# Mutating an antibody Fv against a MoaD/ThiS family protein

The target is a MoaD/ThiS family protein from a Saprospiraceae bacterium.

Target sequence: MIIKCFGIAKDITESKDIVIKDQHPESVAELRSFLRDSYPSFNKIPEYMVAVNMEYAPDDQLISENDVIAIIPPVSGG

Starting Fv, with VH and VL each numbered sequentially: VH: EVQLVESGGGVVQPGRSLRLSCAASGFTFSLSSMHWVRQAPGRGLEWVAVIGKDGSDKHYVDSVKGRFTISRDNSKNTLYLQMNSLRAEDTAVYFCASVVDDDRDAPDYWGQGTLVTVSS VL: DIQMTQSPSSLSASVGDRVTITCRASQSLTFDVNWYQQKPGKAPNLLIFAVIVLQSGVPSRFSGSGSGTEFTLTISSLQPEDFAAYYCLQDEDYPYTFGQGTRLEIK

Computed backbone of the complex, before any changes:
Amino acid sequence: MIIKCFGIAKDITESKDIVIKDQHPESVAELRSFLRDSYPSFNKIPEYMVAVNMEYAPDDQLISENDVIAIIPPVSGG
Amino acid sequence: EVQLVESGGGVVQPGRSLRLSCAASGFTFSLSSMHWVRQAPGRGLEWVAVIGKDGSDKHYVDSVKGRFTISRDNSKNTLYLQMNSLRAEDTAVYFCASVVDDDRDAPDYWGQGTLVTVSS
Amino acid sequence: DIQMTQSPSSLSASVGDRVTITCRASQSLTFDVNWYQQKPGKAPNLLIFAVIVLQSGVPSRFSGSGSGTEFTLTISSLQPEDFAAYYCLQDEDYPYTFGQGTRLEIK
Repeated sequence: MIIKCFGIAKDITESKDIVIKDQHPESVAELRSFLRDSYPSFNKIPEYMVAVNMEYAPDDQLISENDVIAIIPPVSGG
Repeated sequence: EVQLVESGGGVVQPGRSLRLSCAASGFTFSLSSMHWVRQAPGRGLEWVAVIGKDGSDKHYVDSVKGRFTISRDNSKNTLYLQMNSLRAEDTAVYFCASVVDDDRDAPDYWGQGTLVTVSS
Repeated sequence: DIQMTQSPSSLSASVGDRVTITCRASQSLTFDVNWYQQKPGKAPNLLIFAVIVLQSGVPSRFSGSGSGTEFTLTISSLQPEDFAAYYCLQDEDYPYTFGQGTRLEIK
């Protein structure tokens, strides 16, 4: 499972991509918990969106290991 | 405010050279990838070249490879395009474009362009 | 090289109409498609990046979608200021490539 990081999510994870091989999250809600546990600074950006295969996804949406996922935080204004 | 200002365009004969410059301000230039994109009169956009933030990672469209060189001077906040062996098909408005937000690879800020005309 | 084939090449629509512009890629892409608006005599402006993400300051009537090889820009309720050319750009692999463009005319 590949998770693409945008904006401040790149800074938090120190990467544009996170690769999960074993024991991947099975829903968007589980993904949010995984991110908070692995990268506590995600608790500082409460309004980020999750996209699955180029569509914004609700928390109860199931995800599989072949899905491409994006973490899209709010865009900072100038 | 982000500003990109191109200069160095003009009318030149085929086989001659020009050097384009792009002065940047309003962002941390040394942290941004920089691009050149051109548009022939009445035509669509064509990506030309990119240079990475430290002056490495240069890539070019095939039609200019070996003739054009992209470079940058981070101490002067300036991007360059050295265009050698110019051809009529290089006639275009040349845009300087930056990747200011680091969450994308596509340019998010553009200059207004400088016209290069290659004609006898 | 990845080719982006954009359609239609031009269209006319009325204020308030829903407008859809499509790009097809020569291979499957993921989040590496972007949309630009260019008004006559001006530089392009980024509207949408990563297929779906709206650039800051862009009106919410603009949206993007896509899957596999087909990507769309939608304007949900056309406004007079939306008269422009529109381009898709793939940034998955070098060289980056634009679609041929779509000229949108307001009736």

All structures and binding outcomes here come from prediction, not from experiment.

## 1. VH D102Y

VH D102Y is predicted to impair binding. This CDR-H3 aspartate hydrogen-bonds through its backbone to target K10 but sits near the like-charged D11. Tyrosine removes that charge, yet yields no reliable pose, perhaps because the ring is too bulky. The start remains the working design.

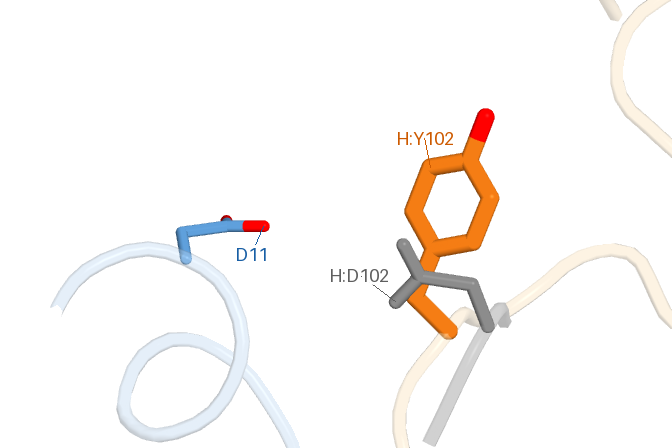
VH D102Y, overlaid on the earlier pose near target D11, with the old side chain gray, the new orange and target residues blue. These views use one predicted model apiece and draw its polar contacts as dashes; the text counts only contacts that most of the models share.

## 2. VH R104F; VL T30A, F31A, A50R

Combining VH R104F with VL T30A, F31A and A50R gives a large predicted loss. Placement becomes uncertain, and the variant is dropped. VL F31 in CDR-L1 had covered target K4, F6, A51, M54, V68 and A70, so losing its ring is a plausible cause, though not an isolated one.

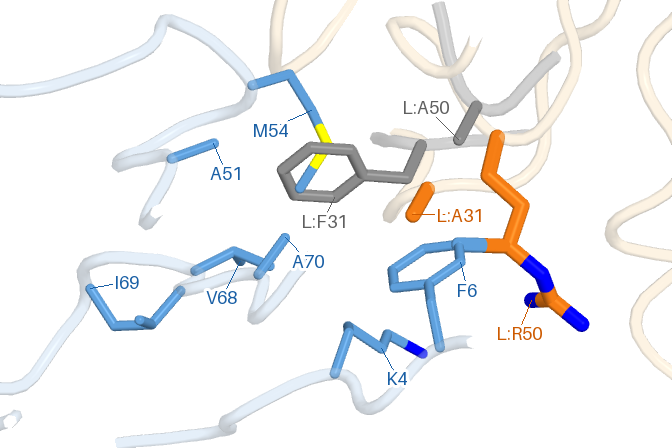
VL F31A and A50R beside target F6, M54 and V68.

## 3. VH D103Y

VH D103Y is predicted to improve binding and enters the working design. The aspartate lay against target F6 and G7. Tyrosine keeps G7, reaches P74 and V75, and hydrogen-bonds to the P74 backbone, while VL F49 also meets V75. An aromatic ring likely suits this nonpolar loop better than a carboxylate.

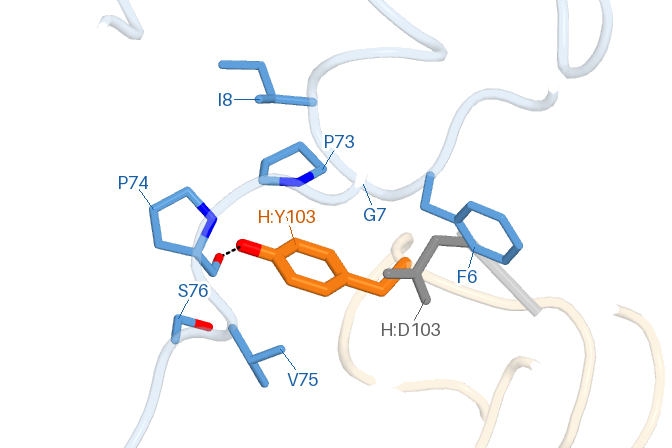
VH D103Y with target G7, P74 and V75.

## 4. VH Y103D, R104V, A106V; VL Y96W

The variant with VH Y103D, R104V, A106V and VL Y96W ranks lower and is set aside. The restored aspartate touches target P73 and V75 and bonds to the S76 backbone, but VL F49 loses V75. The other mutated residues make little or no contact, which points tentatively to the missing tyrosine.

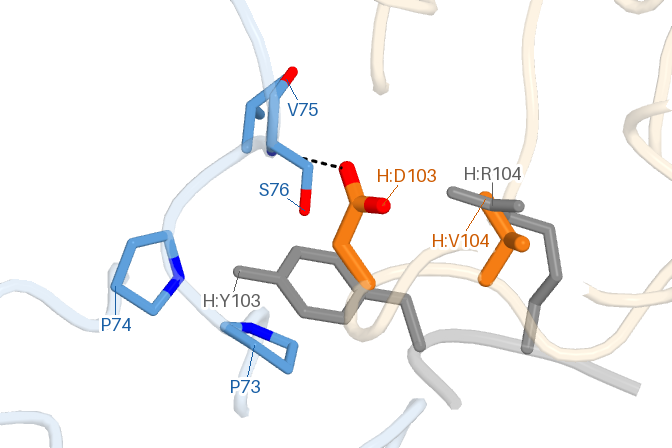
VH Y103D and R104V near target P73 to S76, with the old binder overlaid on the new pose.

## 5. VH D101S; VL I52V

VH D101S plus VL I52V is predicted to be very damaging. VH D101 only grazed target S76, whereas VL I52 in CDR-L2 rested on M54, E55 and Y56. Shortening it may loosen that packing, but the discarded variant gives no dependable pose to check.

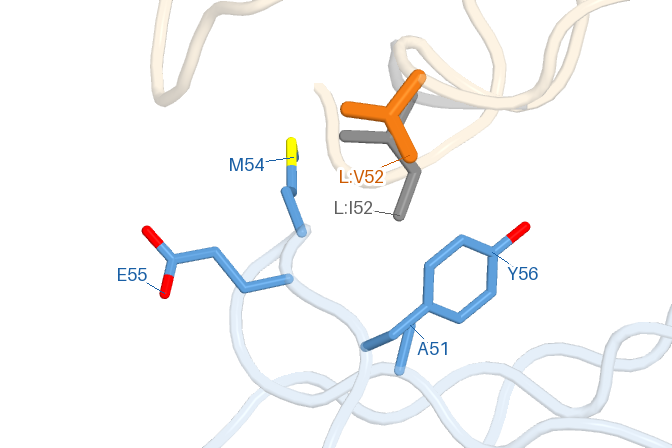
VL I52V beside target M54, E55 and Y56.

## 6. VH R104N; VL T30Y

Together, VH R104N and VL T30Y bring a predicted gain, and both are kept. Where arginine only brushed target K10, asparagine bonds to it through the backbone and touches F6. VH D105 now forms a salt bridge with K10, perhaps helped by removal of the neighboring positive charge. VL Y30 adds target M54 to threonine's V68 contact. Either mutation could be responsible.

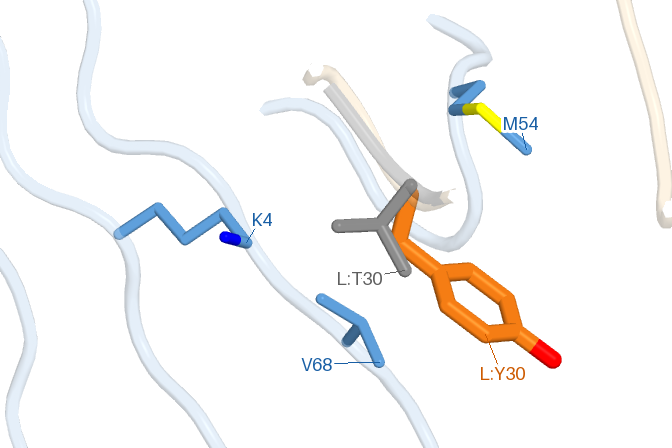
VL T30Y with target K4, M54 and V68.

## 7. VL F31T, S56T

With VL F31T and S56T, the variant ranks far lower and is not kept. VL S56 only skimmed the target's C-terminal tail, while VL F31 spanned strand residues including A51, V68 and A70. No convincing pose emerges; threonine is probably too small to replace the ring.

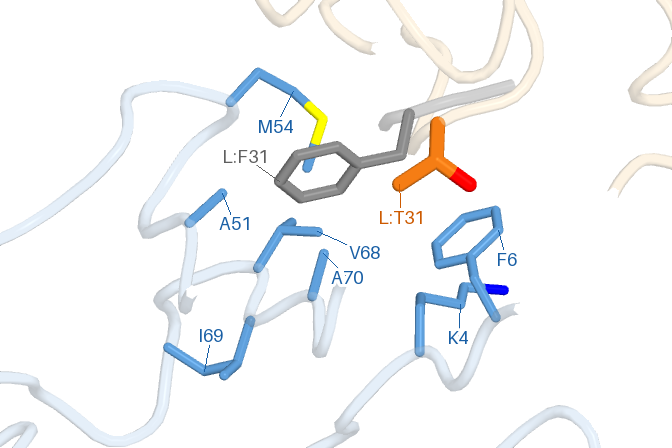
VL F31T against target A51, M54, V68 and A70.

## 8. VL V53M

VL V53M causes a large predicted loss, so valine stays. Both side chains contact target I72, but with methionine, VH Y103 and N104 lose hydrogen bonds to target G7, P73 and K10. The longer CDR-L2 side chain may shift the interface enough to disturb CDR-H3.

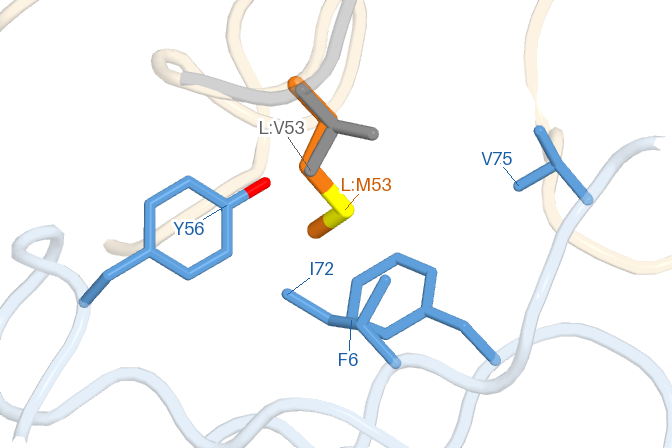
VL V53M near target F6, Y56 and I72.

## 9. VH A106V; VL V53A

Pairing VH A106V with VL V53A is predicted to be advantageous, and both carry forward. VH 106 makes no lasting contact either way, and VL A53 only grazes target Y56 and I72. CDR-H3 resettles: VH D102 trades its bond to target K10 for one to the I8 backbone, and VH D105 meets F6. Extra room at VL 53 may help, although VH V106 could act indirectly.

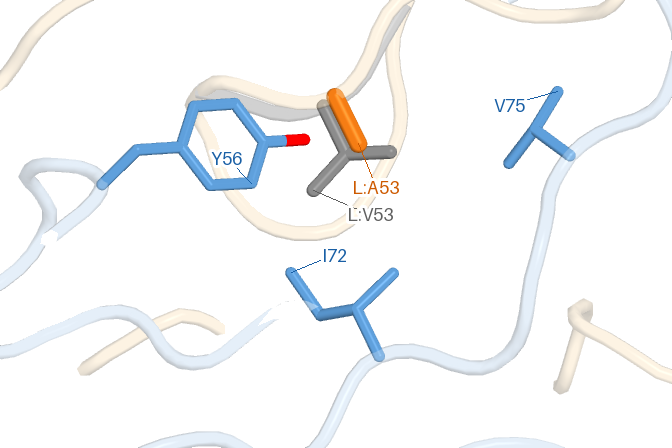
VL V53A beside target Y56, I72 and V75.

## 10. VH K53A, D102I

VH K53A with D102I is predicted to impair binding severely and is rejected. VH K53 in CDR-H2 has no persistent contact here. Isoleucine preserves the backbone bond to target I8 and adds packing against it, so the contacts do not explain the loss.

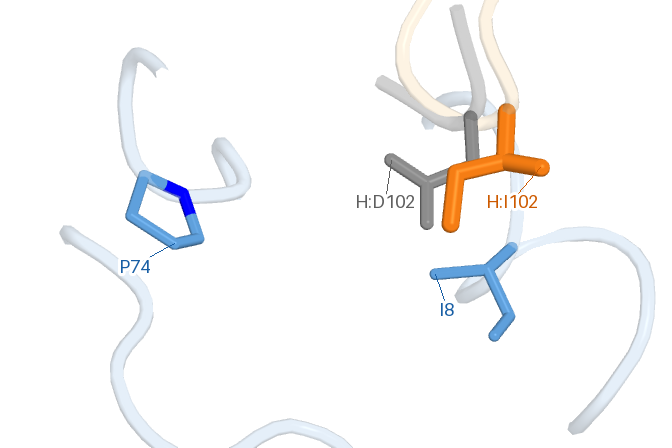
VH D102I with target I8 and P74.

## 11. VL Y30L

VL Y30L ranks lower, leaving tyrosine in place. Leucine touches target K4 and M54 as well as tyrosine's partner V68. However, VL E92 loses its salt bridge with K4, and VL F71 loses M54. Those neighboring losses may outweigh the local gains.

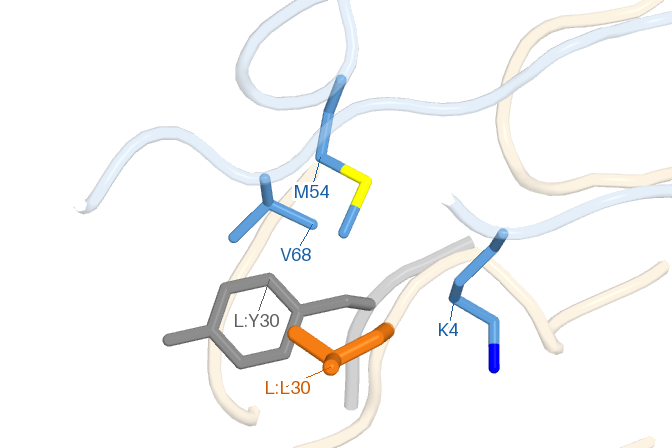
VL Y30L with target K4, M54 and V68.

## 12. VH Y103M, D105T

A large predicted loss follows VH Y103M and D105T, and neither is kept. Methionine touches target F6, G7 and P73 but gives up V75. Threonine forfeits the aspartate's F6 packing, G7 backbone bond and K10 salt bridge, suggesting that the acid helps anchor CDR-H3.

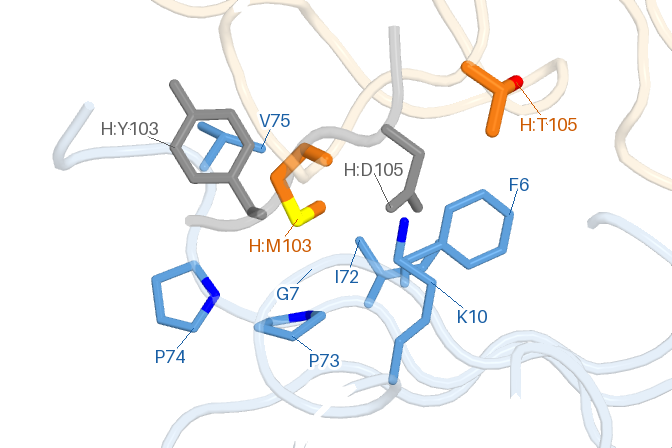
VH Y103M and D105T near target F6, G7, K10 and P73.

## 13. VH Y103V, D105V; VL F31N, A53I

The combination of VH Y103V and D105V with VL F31N and A53I is predicted to be highly damaging and is discarded. It removes the rings on target V75 and A70, drops the partner of target K10, and adds bulk beside I72. With no trustworthy pose, these effects cannot be separated.

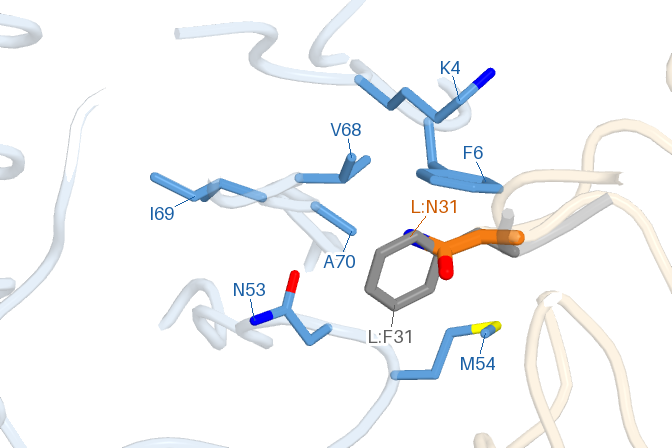
VL F31N, overlaid on the earlier pose, near target F6, M54 and V68.

## 14. VL D32R

VL D32R is predicted to improve binding and joins the working design. It replaces a CDR-L1 salt bridge to target K4 with a like-charge pairing. Yet arginine hydrogen-bonds to the backbones of target C5 and K16 and lies against F6, while VL Y30 gains K4. Its reach and hydrogen-bond donors apparently outweigh the repulsion.

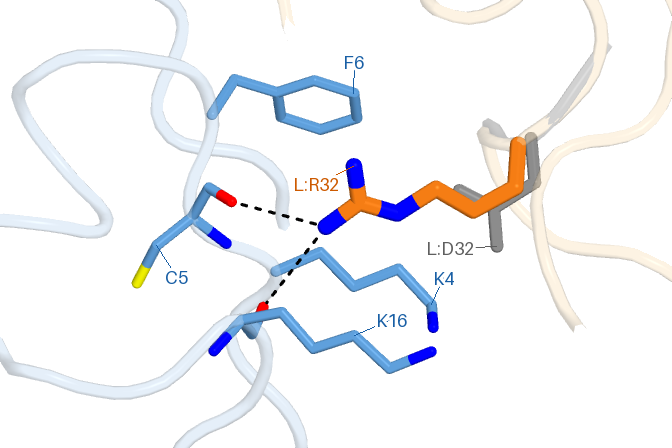
VL D32R with target K4, C5, F6 and K16.

## 15. VH S33D, K58I; VL L54N, Q55H

VH S33D and K58I with VL L54N and Q55H give a predicted gain, and all are retained. Neither VH position holds a steady contact, and both VL positions only brush target V75, before and after. The contacts offer no explanation.

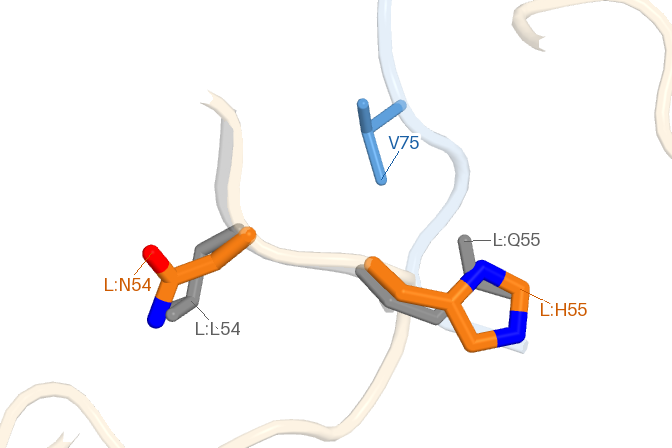
VL L54N and Q55H near target V75.

## 16. VH D33S, Y103R; VL F49N, S56D

Introducing VH D33S and Y103R with VL F49N and S56D ranks far lower, so the working design stands. VH 33 remains out of contact, and arginine still reaches target P73 and V75. However, framework position VL 49 loses its packing on I72 and V75, and VL 56 its bonds to the S76 and G78 backbones. Weaker support along this tail may be the cause.

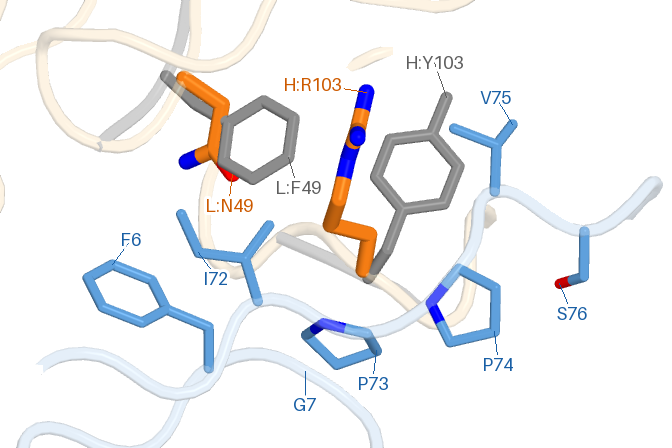
VH Y103R and VL F49N near target I72, P73 and V75.

## 17. VH D105S; VL Y30W, R32M, I52R

VH D105S with VL Y30W, R32M and I52R produces a large predicted loss and is dropped. Serine cannot form the salt bridge to target K10, nor methionine the side-chain bonds to C5 and K16. Packing on target V68 and M54 may also suffer, but the pose is too uncertain to tell.

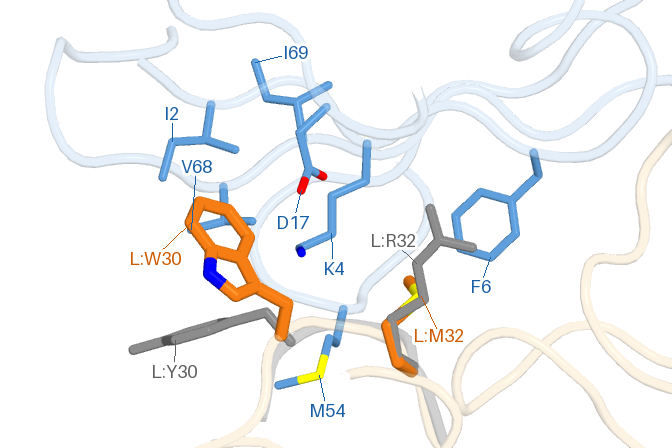
VL Y30W and R32M, overlaid on the earlier pose, near target K4, F6 and V68.

## The final design

Variant 15 is the best overall, ranking far higher than the start with a confidently predicted interface. It carries VH S33D, K58I, D103Y, R104N and A106V, and VL T30Y, D32R, V53A, L54N and Q55H.

Final sequence: VH: EVQLVESGGGVVQPGRSLRLSCAASGFTFSLSDMHWVRQAPGRGLEWVAVIGKDGSDIHYVDSVKGRFTISRDNSKNTLYLQMNSLRAEDTAVYFCASVVDDYNDVPDYWGQGTLVTVSS VL: DIQMTQSPSSLSASVGDRVTITCRASQSLYFRVNWYQQKPGKAPNLLIFAVIANHSGVPSRFSGSGSGTEFTLTISSLQPEDFAAYYCLQDEDYPYTFGQGTRLEIK

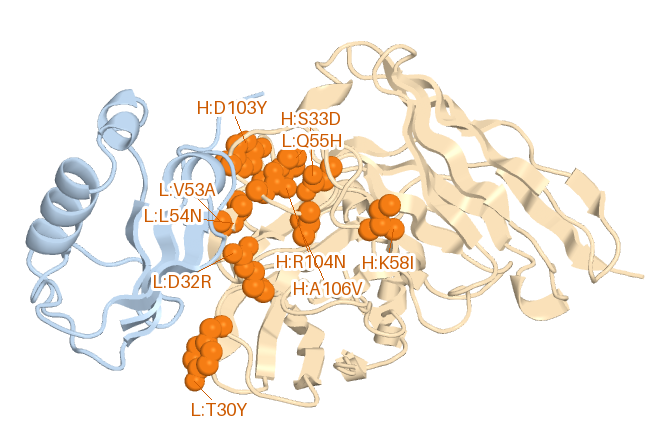
The final complex, with the target pale blue, the binder pale orange and side chains that differ from the start as orange spheres.

## What this target wants

The predictions favor aromatic cover on two nonpolar patches. VL F31 and Y30, flanked by VL I52, cover the target surface around M54 and V68. VH Y103 and VL F49 cover target I72, P73 and V75.

Around these patches, the favored polar contacts are an acid at VH 105 for target K10, arginine at VL 32 for the C5 and K16 backbones, and serine at VL 56 for the tail. The final model also pairs VH K53 with target D11 and VL E92 with K4.

The predictions favor a small side chain at VL 53 and aspartate at VH 102. They argue against methionine at VL 53, leucine at VL 30 and tyrosine at VH 102. Shrinking VL F31 or neutralizing VH D105 also looks risky, although both were tested only alongside other mutations.